# Reshaping an antibody interface against a bacterial type III effector

A phenylalanine on one of the target's helices marks this site, forming a nonpolar patch with its neighbours amid many acidic side chains. The target is a bacterial type III effector, and the binder is an antibody Fv. All structures and binding effects here are model predictions, so experiments might show something different.

Target: MPITTFINKVKTNQSVSFDDTMHIINEHYQYTPTTFSNGLGDNSVTNAAGSNEGSCKIFAFAQLNQLDQQHTLNLFGDFYHQDVLNDPDGNDHQNIRNFMQYGWEGIQFSETNSLRLK

Starting design: VH: QVQLQQSGPRLVRPSQTLSLTCAISGDSVTSKSAVWSWIRQSPSRGLEWLGRTFLRDKWNNDYAVSVKSRITVNPDTSRNQFTLQLNSVTPEDTALYYCARIPLTMMDNTQPPEFYWGQGTLVTVSS VL: QSALTQPASVSGSPGQSITISCTGTSSDDVKMDFVNWYQQHPDKAPKVLLYEVSKRLSGVSSRFSGSKSGNTASLTISGLQAEDQADYHCSSSTSSNTYVFGGGTKLTVL

Computed backbone of the complex, before any changes:
Amino acid sequence: MPITTFINKVKTNQSVSFDDTMHIINEHYQYTPTTFSNGLGDNSVTNAAGSNEGSCKIFAFAQLNQLDQQHTLNLFGDFYHQDVLNDPDGNDHQNIRNFMQYGWEGIQFSETNSLRLK
Amino acid sequence: QVQLQQSGPRLVRPSQTLSLTCAISGDSVTSKSAVWSWIRQSPSRGLEWLGRTFLRDKWNNDYAVSVKSRITVNPDTSRNQFTLQLNSVTPEDTALYYCARIPLTMMDNTQPPEFYWGQGTLVTVSS
Amino acid sequence: QSALTQPASVSGSPGQSITISCTGTSSDDVKMDFVNWYQQHPDKAPKVLLYEVSKRLSGVSSRFSGSKSGNTASLTISGLQAEDQADYHCSSSTSSNTYVFGGGTKLTVL
């Protein structure tokens, strides 16, 4: 599936799974593990390069394709829609929970080349 | 440490229902990170995934197309186990049956995934 | 007919490297990014070696490595040893929310 077709699916609020998102990213991009921070102030978390690769890929992909906060959350599939939304006081998926609270303002990569088009 | 203990009959007659149980210790059948599966193995078909049950928002089941008209996989939260029922068996259902804990795909991997398999139960379907 | 195709057998001598392939029969139906590799000795349950194509579980020797190119995942065993003689299975998820195994590969160490 072309990137533009997938992005249009997401922007029109059609359901995507986490596995669909990973497939699109891995099919079209060369991934380089990158350190990134998520959140603001004392609640910011730092994701070391090579850790939390699902979140790293999703935030890099969504940033490159200029997706807003909600469309970016939808890329996580059921990790967002079920695991996080149905357990608002949970301690899992901290990258999703921080991004819900702080949005794009809280996202910073150490390098800008996490994903490069093949 | 997670362990899966299988129980059930070793001989089932054609047209009957094959029922197997997988008891879980060291984890909960309601674990959000786990998917509870049944797999069988035969010389002619190798490893064949049959179905799974897992808890997200609600209990979910997925079944292999080849058996979906005949299979049910159910959790039993009071006994911390899950079961396989396969209806209308034929001799081609003769196989070594495994239960397994297969983790869901992890978005962010702070812990390595944990896979566990039961020891297997050889079930013969014969008259 | 499995959705994942493996060679029926491969062989190698001690100290050599061998590679076992796992090819999806429909590129959009099988999630090749999530291939797991299992080792199975006779009369034993399968044991997971690799998950997500190339990630090793704790305690798995670095002699086992995995890769993917297009619709084919590969398990490579370097420095082949007698105890590596076993059946090897690949598996993955499908777009229809099912799970599939490859037909399996018997590795013989000569």
């Amino acid at each position: 599936m072309p990137i533009t077709t997938f992005i249009n699916k997401v922007k029109t609020n059609q359901s995507v799974s986490f596995d669909d998102t990973m497939h699109i990213i891995n099919e079209h991009y060369q991934y380089t593990p990158t350190t990134f921070s998520n959140g603001l102030g004392d609640n910011s978390v730092t994701n070391a390069a090579g850790s939390n690769e699902g979140s790293c890929k999703i935030f890099a992909f969504a940033q490159l394709n200029q997706l807003d906060q909600q469309h970016t959350l939808n890329l996580f599939g059921d990790f967002y829609h079920q695991d996080v939304l149905n357990d608002p006081d949970g301690n899992d998926h901290q990258n999703i929970r921080n991004f819900m609270q702080y949005g794009w303002e809280g996202i910073q990569f150490s390098e800008t080349n996490s994903l490069r088009l093949k | 440490q997670v362990q899966l203990q299988q129980s059930g009959p070793r001989l089932v007659r054609p047209s009957q229902t094959l029922s197997l149980t997988c008891a879980i210790s060291g984890d909960s059948v309601t674990s959000k990170s786990a998917v509870w599966s049944w797999i069988r193995q035969s010389p002619s078909r190798g490893l064949e995934w049959l179905g799974r049950t897992f808890l997200r928002d609600k209990w979910n089941n997925d079944y292999a197309v080849s058996v979906k008209s005949r299979i049910t996989v159910n959790p039993d939260t009071s006994r911390n186990q899950f079961t396989l029922q396969l209806n209308s068996v034929t001799p081609e259902d003769t196989a070594l049956y495994y239960c397994a804990r297969i983790p869901l795909t992890m978005m962010d991997n702070t812990q390595p995934p944990e896979f566990y398999w039961g020891q297997g139960t050889l079930v013969t379907v014969s008259s | 007919q499995s959705a994942l195709t493996q060679p029926a057998s491969v062989s190698g001598s001690p100290g050599q490297s061998i590679t076992i392939s796992c090819t999806g029969t429909s590129s959009d139906d099988v999630k090749m990014d999530f291939v797991n590799w299992y080792q199975q000795h006779p009369d034993k349950a399968p044991k997971v070696l690799l998950y997500e194509v190339s990630k090793r579980l704790s305690g798995v020797s670095s002699r086992f490595s995995g890769s993917k190119s297009g619709n084919t995942a590969s398990l490579t065993i370097s420095g082949l040893q007698a105890e590596d003689q076993a059946d090897y299975h690949c598996s993955s998820s499908t777009s229809s929310n099912t799970y599939v195994f490859g037909g399996g590969t018997k590795l013989t160490v000569l």

H: and L: mark the binder's heavy and light chains, each numbered sequentially. Residues without a prefix, such as that phenylalanine, F79, or the histidine H23, belong to the target. Initially, CDR-H3 covers the nonpolar patch, CDR-H2 meets Q82, D83 and N86, and CDR-L1 lies along D19 to N26. Each round starts from, and is compared with, the best design so far.

Round 1. With D to N at position L:33, computed binding goes down. The aspartate hydrogen-bonds to H23 and N26, whereas the variant cannot be placed reliably on the target. Asparagine is similar in size but neutral, so these partners may prefer a charged acceptor. The starting design stays.

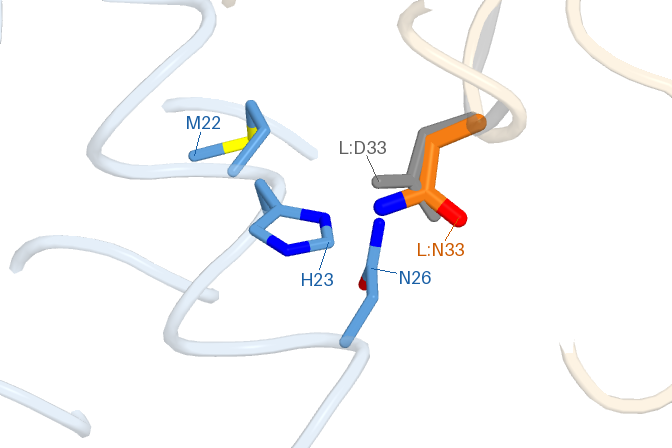
D to N at position L:33 is overlaid on the earlier pose, with the old side chain gray, the new one orange and target residues M22, H23 and N26 blue. Each close-up shows one of several predicted models, with close polar atoms joined by dashes; a bond that most other predictions lack is treated as absent in the text.

Round 2. Combining T to S at position H:30 with D to N at position L:33 sends computed binding far down. H:T30 has no lasting target contact, and the variant's placement is again uncertain. The contacts do not explain the steeper fall, and neither replacement is kept.

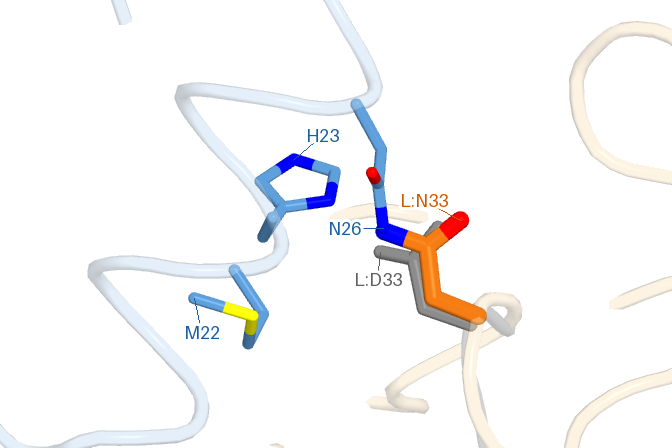
D to N at position L:33 is overlaid on the earlier pose beside M22, H23 and N26.

Round 3. After M to N at position H:107, computed binding drops sharply. Methionine nestles among F18, F76, F79, H93 and I96, while its backbone hydrogen-bonds to that of G54. The variant has no dependable pose, plausibly because a polar amide is costly to bury among aromatic rings. Methionine stays.

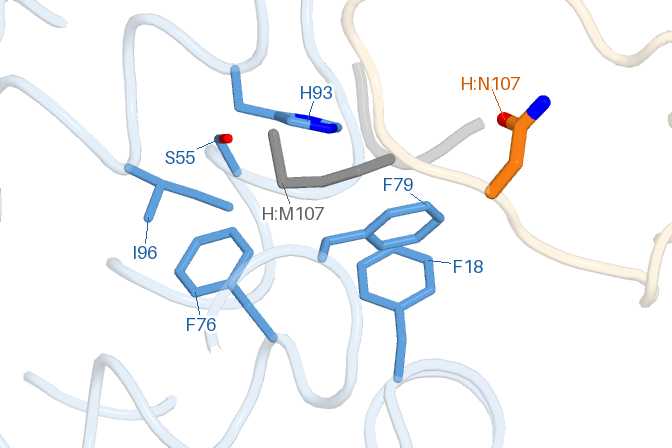
M to N at position H:107 appears among F18, F76, F79, H93 and I96.

Round 4. Pairing D to S at position H:57 with K to R at position L:31 moves computed binding up. Serine keeps the aspartate's contacts with Q82 and N86 and adds hydrogen bonds to Q82, while removing a negative charge near an acidic surface. Arginine, like lysine, rests against D19 and forms a salt bridge with D20. Elsewhere, H:R56 reaches D78 and L:K55 loses its bridge to E53. The credit cannot be divided, and both replacements enter the best design so far.

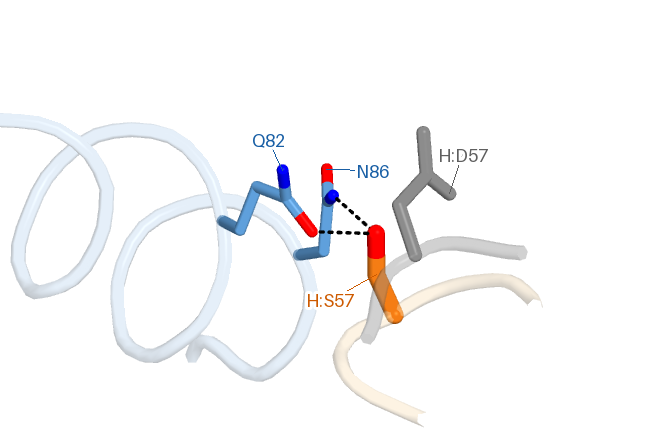
D to S at position H:57 appears beside Q82 and N86.

Round 5. On replacing R to Y at position H:56, computed binding goes down steeply. Arginine lies against D78 and Q82 and forms a salt bridge with D83. Tyrosine offers bulk without the charge, and no reliable bound arrangement emerges, so it is dropped.

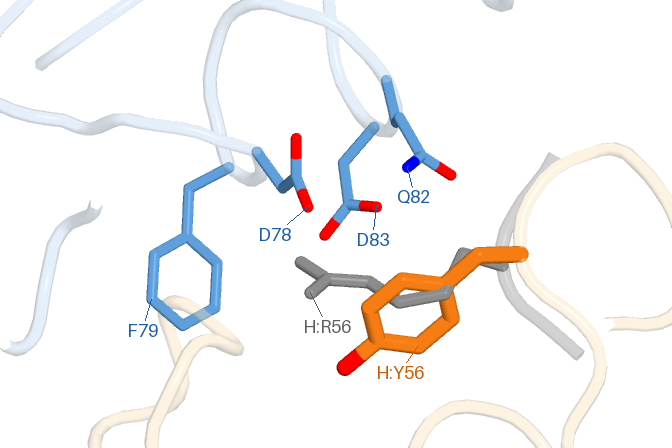
R to Y at position H:56 is overlaid on the earlier pose near D78, Q82 and D83.

Round 6. R to Q at position H:56 takes computed binding far down. Glutamine is flexible and can hydrogen-bond, but it cannot reproduce the salt bridge to D83. The pose is unresolved, and polarity alone seems insufficient. Arginine remains.

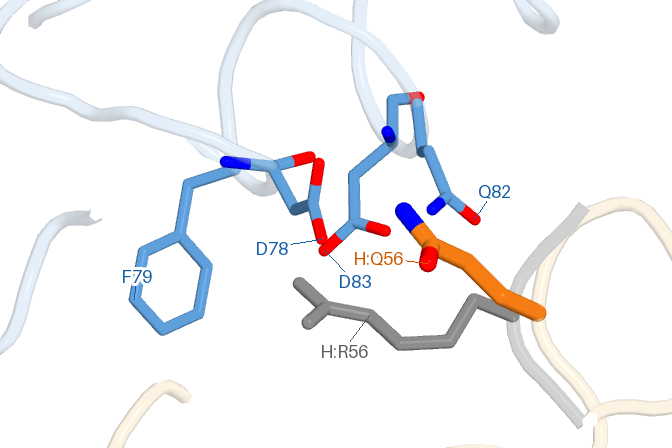
R to Q at position H:56 is overlaid on the earlier pose near D78, Q82 and D83.

Round 7. Together, M to G at position H:106 and N to S at position H:109 leave computed binding about level. Methionine only grazes F79, as glycine does F18 and F79. Serine turns a faint contact with N52 into a backbone hydrogen bond. Salt bridges form elsewhere, to D87 and E53, but H:S57 loses its hydrogen bonds to Q82, so gains and losses may cancel. Neither replacement is carried forward.

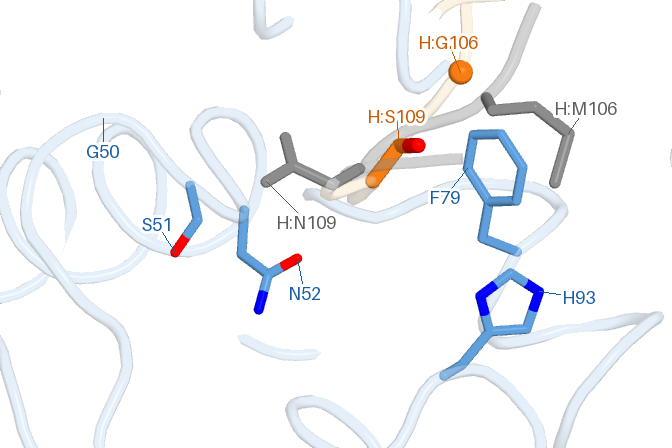
M to G at position H:106 and N to S at position H:109 appear with N52, F79 and H93.

Round 8. With R to T at position H:56, computed binding falls a long way. Short, neutral threonine yields no trustworthy pose and is set aside. Aromatic, amide and small hydroxyl side chains all fare badly here, suggesting a need for arginine's reach and charge near D83.

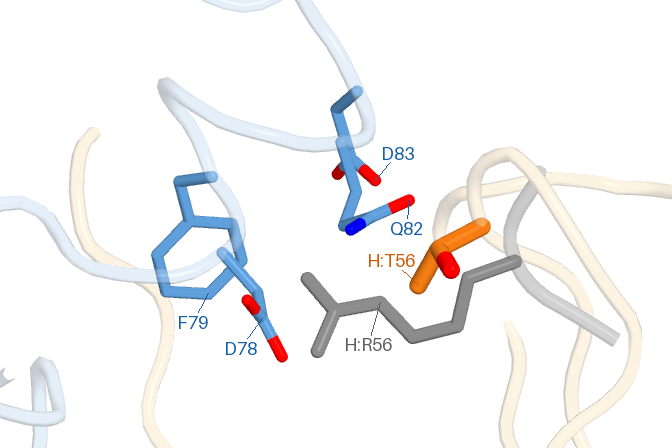
R to T at position H:56 is drawn with D78, F79, Q82 and D83.

Round 9. M to T at position H:107 comes with R to P at position L:31, and computed binding plunges. The variant cannot be positioned with confidence. Threonine offers less nonpolar surface to the aromatic patch, and proline cannot form a salt bridge with D20. Either or both could be responsible, and neither is kept.

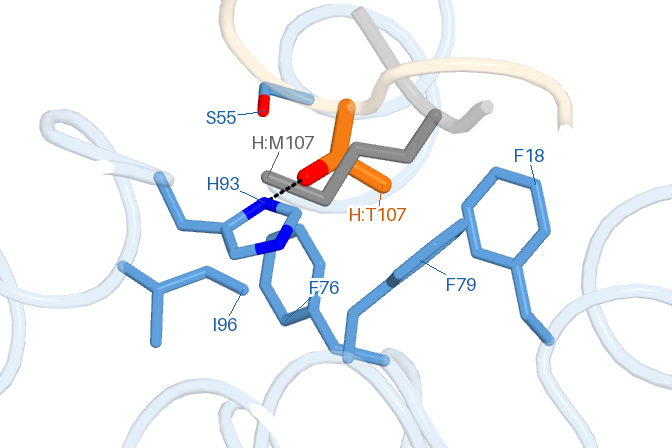
M to T at position H:107 appears among F18, F76, F79, H93 and I96.

Round 10. After S to N at position L:93, computed binding is essentially unchanged. This CDR-L3 serine only brushes D19, whereas asparagine hydrogen-bonds to it. L:K55 regains its bridge to E53, but L:R31 no longer rests on D19. A new hydrogen bond may gain little when it displaces one to water. Serine stays.

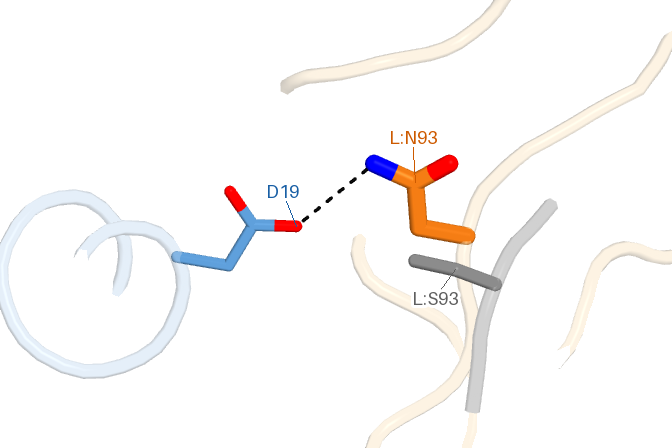
S to N at position L:93 is shown beside D19.

Round 11. F to I at position L:34 brings computed binding down. The ring leans on D19, while isoleucine makes no persistent contact. Packing also lapses between L:R31 and D19 and between H:R56 and D78. The shorter, branched side chain probably cannot span the gap, and phenylalanine is retained.

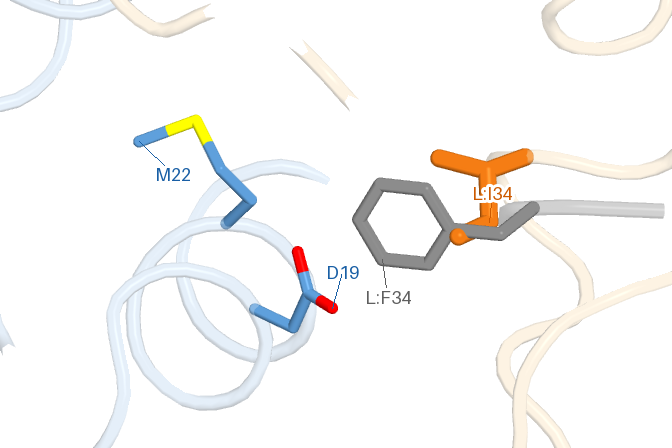
F to I at position L:34 is shown with D19 and M22.

Round 12. With T to M at position H:105, computed binding goes up. Threonine by now only skims D19 and F79, whereas methionine settles against F18 and D19. Its longer, flexible side chain likely covers more of the nonpolar patch. H:R56 also gains contact with F79, and L:D33 with H23 and N26. This becomes the best design so far.

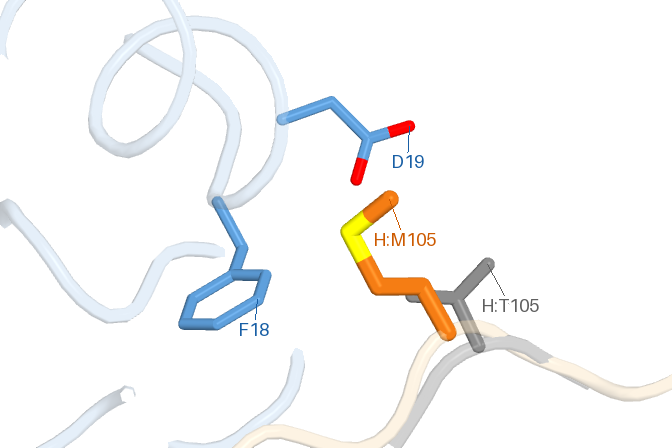
T to M at position H:105 appears beside F18 and D19.

Round 13. Following K to N at position H:32, computed binding goes sharply down. Although lysine pairs with D92 in the starting design, neither side chain holds a steady contact here. Elsewhere, H:S57 loses its hydrogen bonds to Q82, and L:R31 a salt bridge to D19. Longer-range attraction to the acidic target may matter, but local contacts do not explain the fall. Lysine stays.

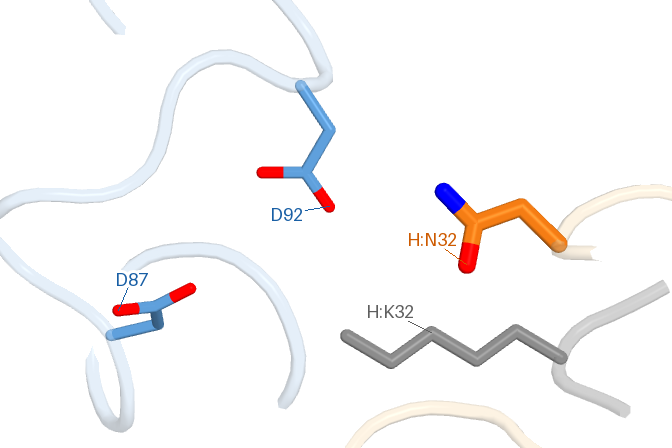
K to N at position H:32 is drawn with D87 and D92.

Round 14. M to P at position H:107 sends computed binding far up. Proline gives up H93 and I96 but keeps F18, F76 and F79, sits against G54, and extends the backbone hydrogen bonding from G54 to S55. H:L104 and H:M106 close onto F79, although H:D108 loses its bond to the S55 backbone. H:R56 shifts its packing from D78 and F79 to D83. Proline's ring may hold the loop in a fitting shape while remaining nonpolar, unlike asparagine or threonine. It joins the best design so far.

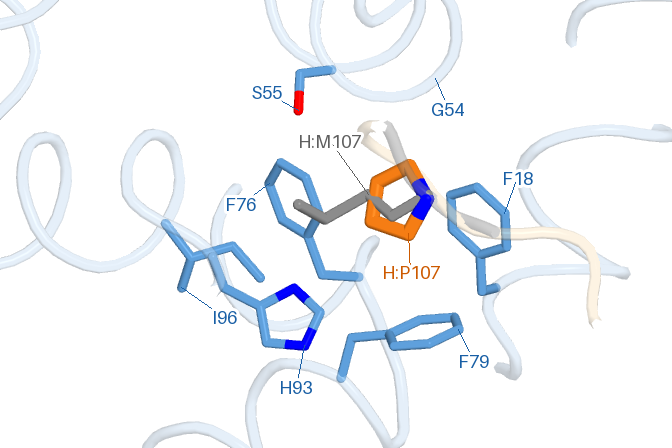
M to P at position H:107 appears among F18, G54, S55, F76 and F79.

Round 15. With R to L at position L:31, computed binding declines. Leucine preserves arginine's packing against D19 and H23 but forfeits the salt bridges to D19 and D20. That points to charge as the missing ingredient, and arginine is kept.

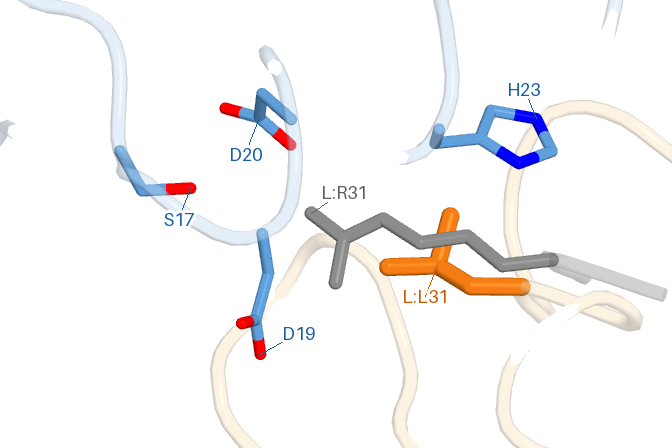
R to L at position L:31 is shown with D19, D20 and H23.

Round 16. Joining R to S at position L:31 with F to Y at position L:34 takes computed binding down. Serine holds none of arginine's contacts, and tyrosine merely grazes M22 where phenylalanine meets D19, M22 and H23. H:S57 also lets go of N86, and L:E52 nears the like-charged E53. The replacements' effects cannot be separated, and both are dropped.

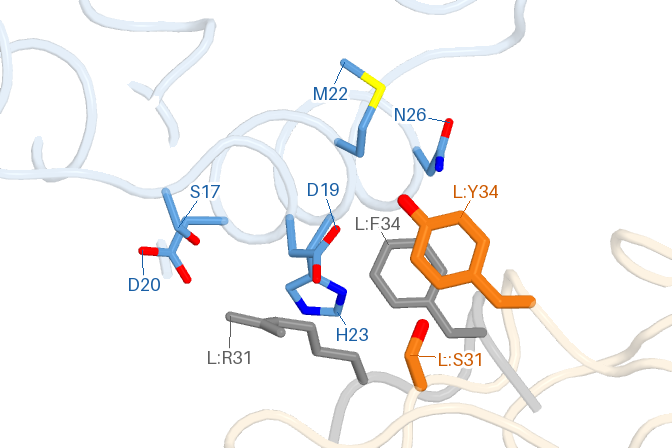
R to S at position L:31 and F to Y at position L:34 appear with D19, D20, M22 and H23.

Round 17. After R to K at position L:31, computed binding holds roughly steady. Lysine loses D19 but keeps the D20 salt bridge and the contact with H23, so either positive side chain appears adequate. Arginine remains.

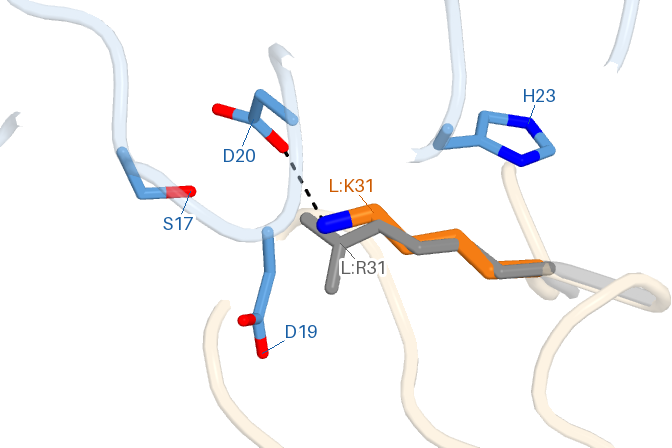
R to K at position L:31 is shown with D19, D20 and H23.

The best design overall comes from round 14 and carries H:S57, H:M105, H:P107 and L:R31. Its computed binding is far above that of the start, and its interface is predicted with confidence.

Final design: VH: QVQLQQSGPRLVRPSQTLSLTCAISGDSVTSKSAVWSWIRQSPSRGLEWLGRTFLRSKWNNDYAVSVKSRITVNPDTSRNQFTLQLNSVTPEDTALYYCARIPLMMPDNTQPPEFYWGQGTLVTVSS VL: QSALTQPASVSGSPGQSITISCTGTSSDDVRMDFVNWYQQHPDKAPKVLLYEVSKRLSGVSSRFSGSKSGNTASLTISGLQAEDQADYHCSSSTSSNTYVFGGGTKLTVL

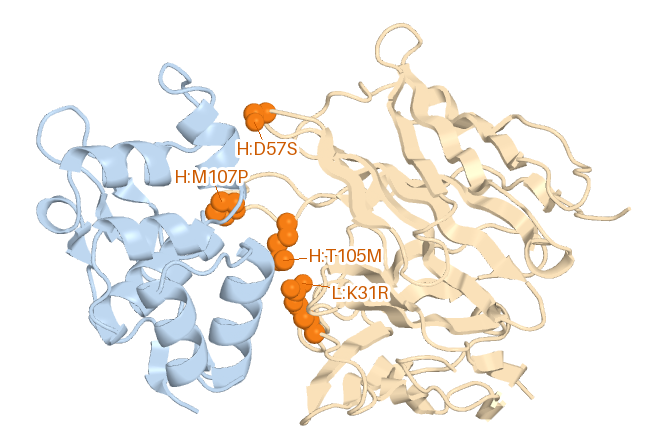
The whole final complex shows the target in pale blue, the binder in pale orange and the side chains that differ from the start as orange spheres.

Against this target, the predictions favor a nonpolar centre flanked by matching charges. CDR-H3 covers F18, F76 and F79, doing best with proline at H:107 and methionine at H:105, while H:D108 hydrogen-bonds to S55 and N95. On one flank, they favor arginine at H:56 for D83, alongside a small hydrogen-bonding residue at H:57, though serine there is never tested alone. On the other, they favor a positive side chain at L:31 for D20, aspartate at L:33 for H23 and N26, and phenylalanine at L:34. They argue against a polar side chain at H:107, a shorter one at L:34, and neutralizing H:56, L:31, L:33 or even H:32, whose lysine appears to matter without a steady partner.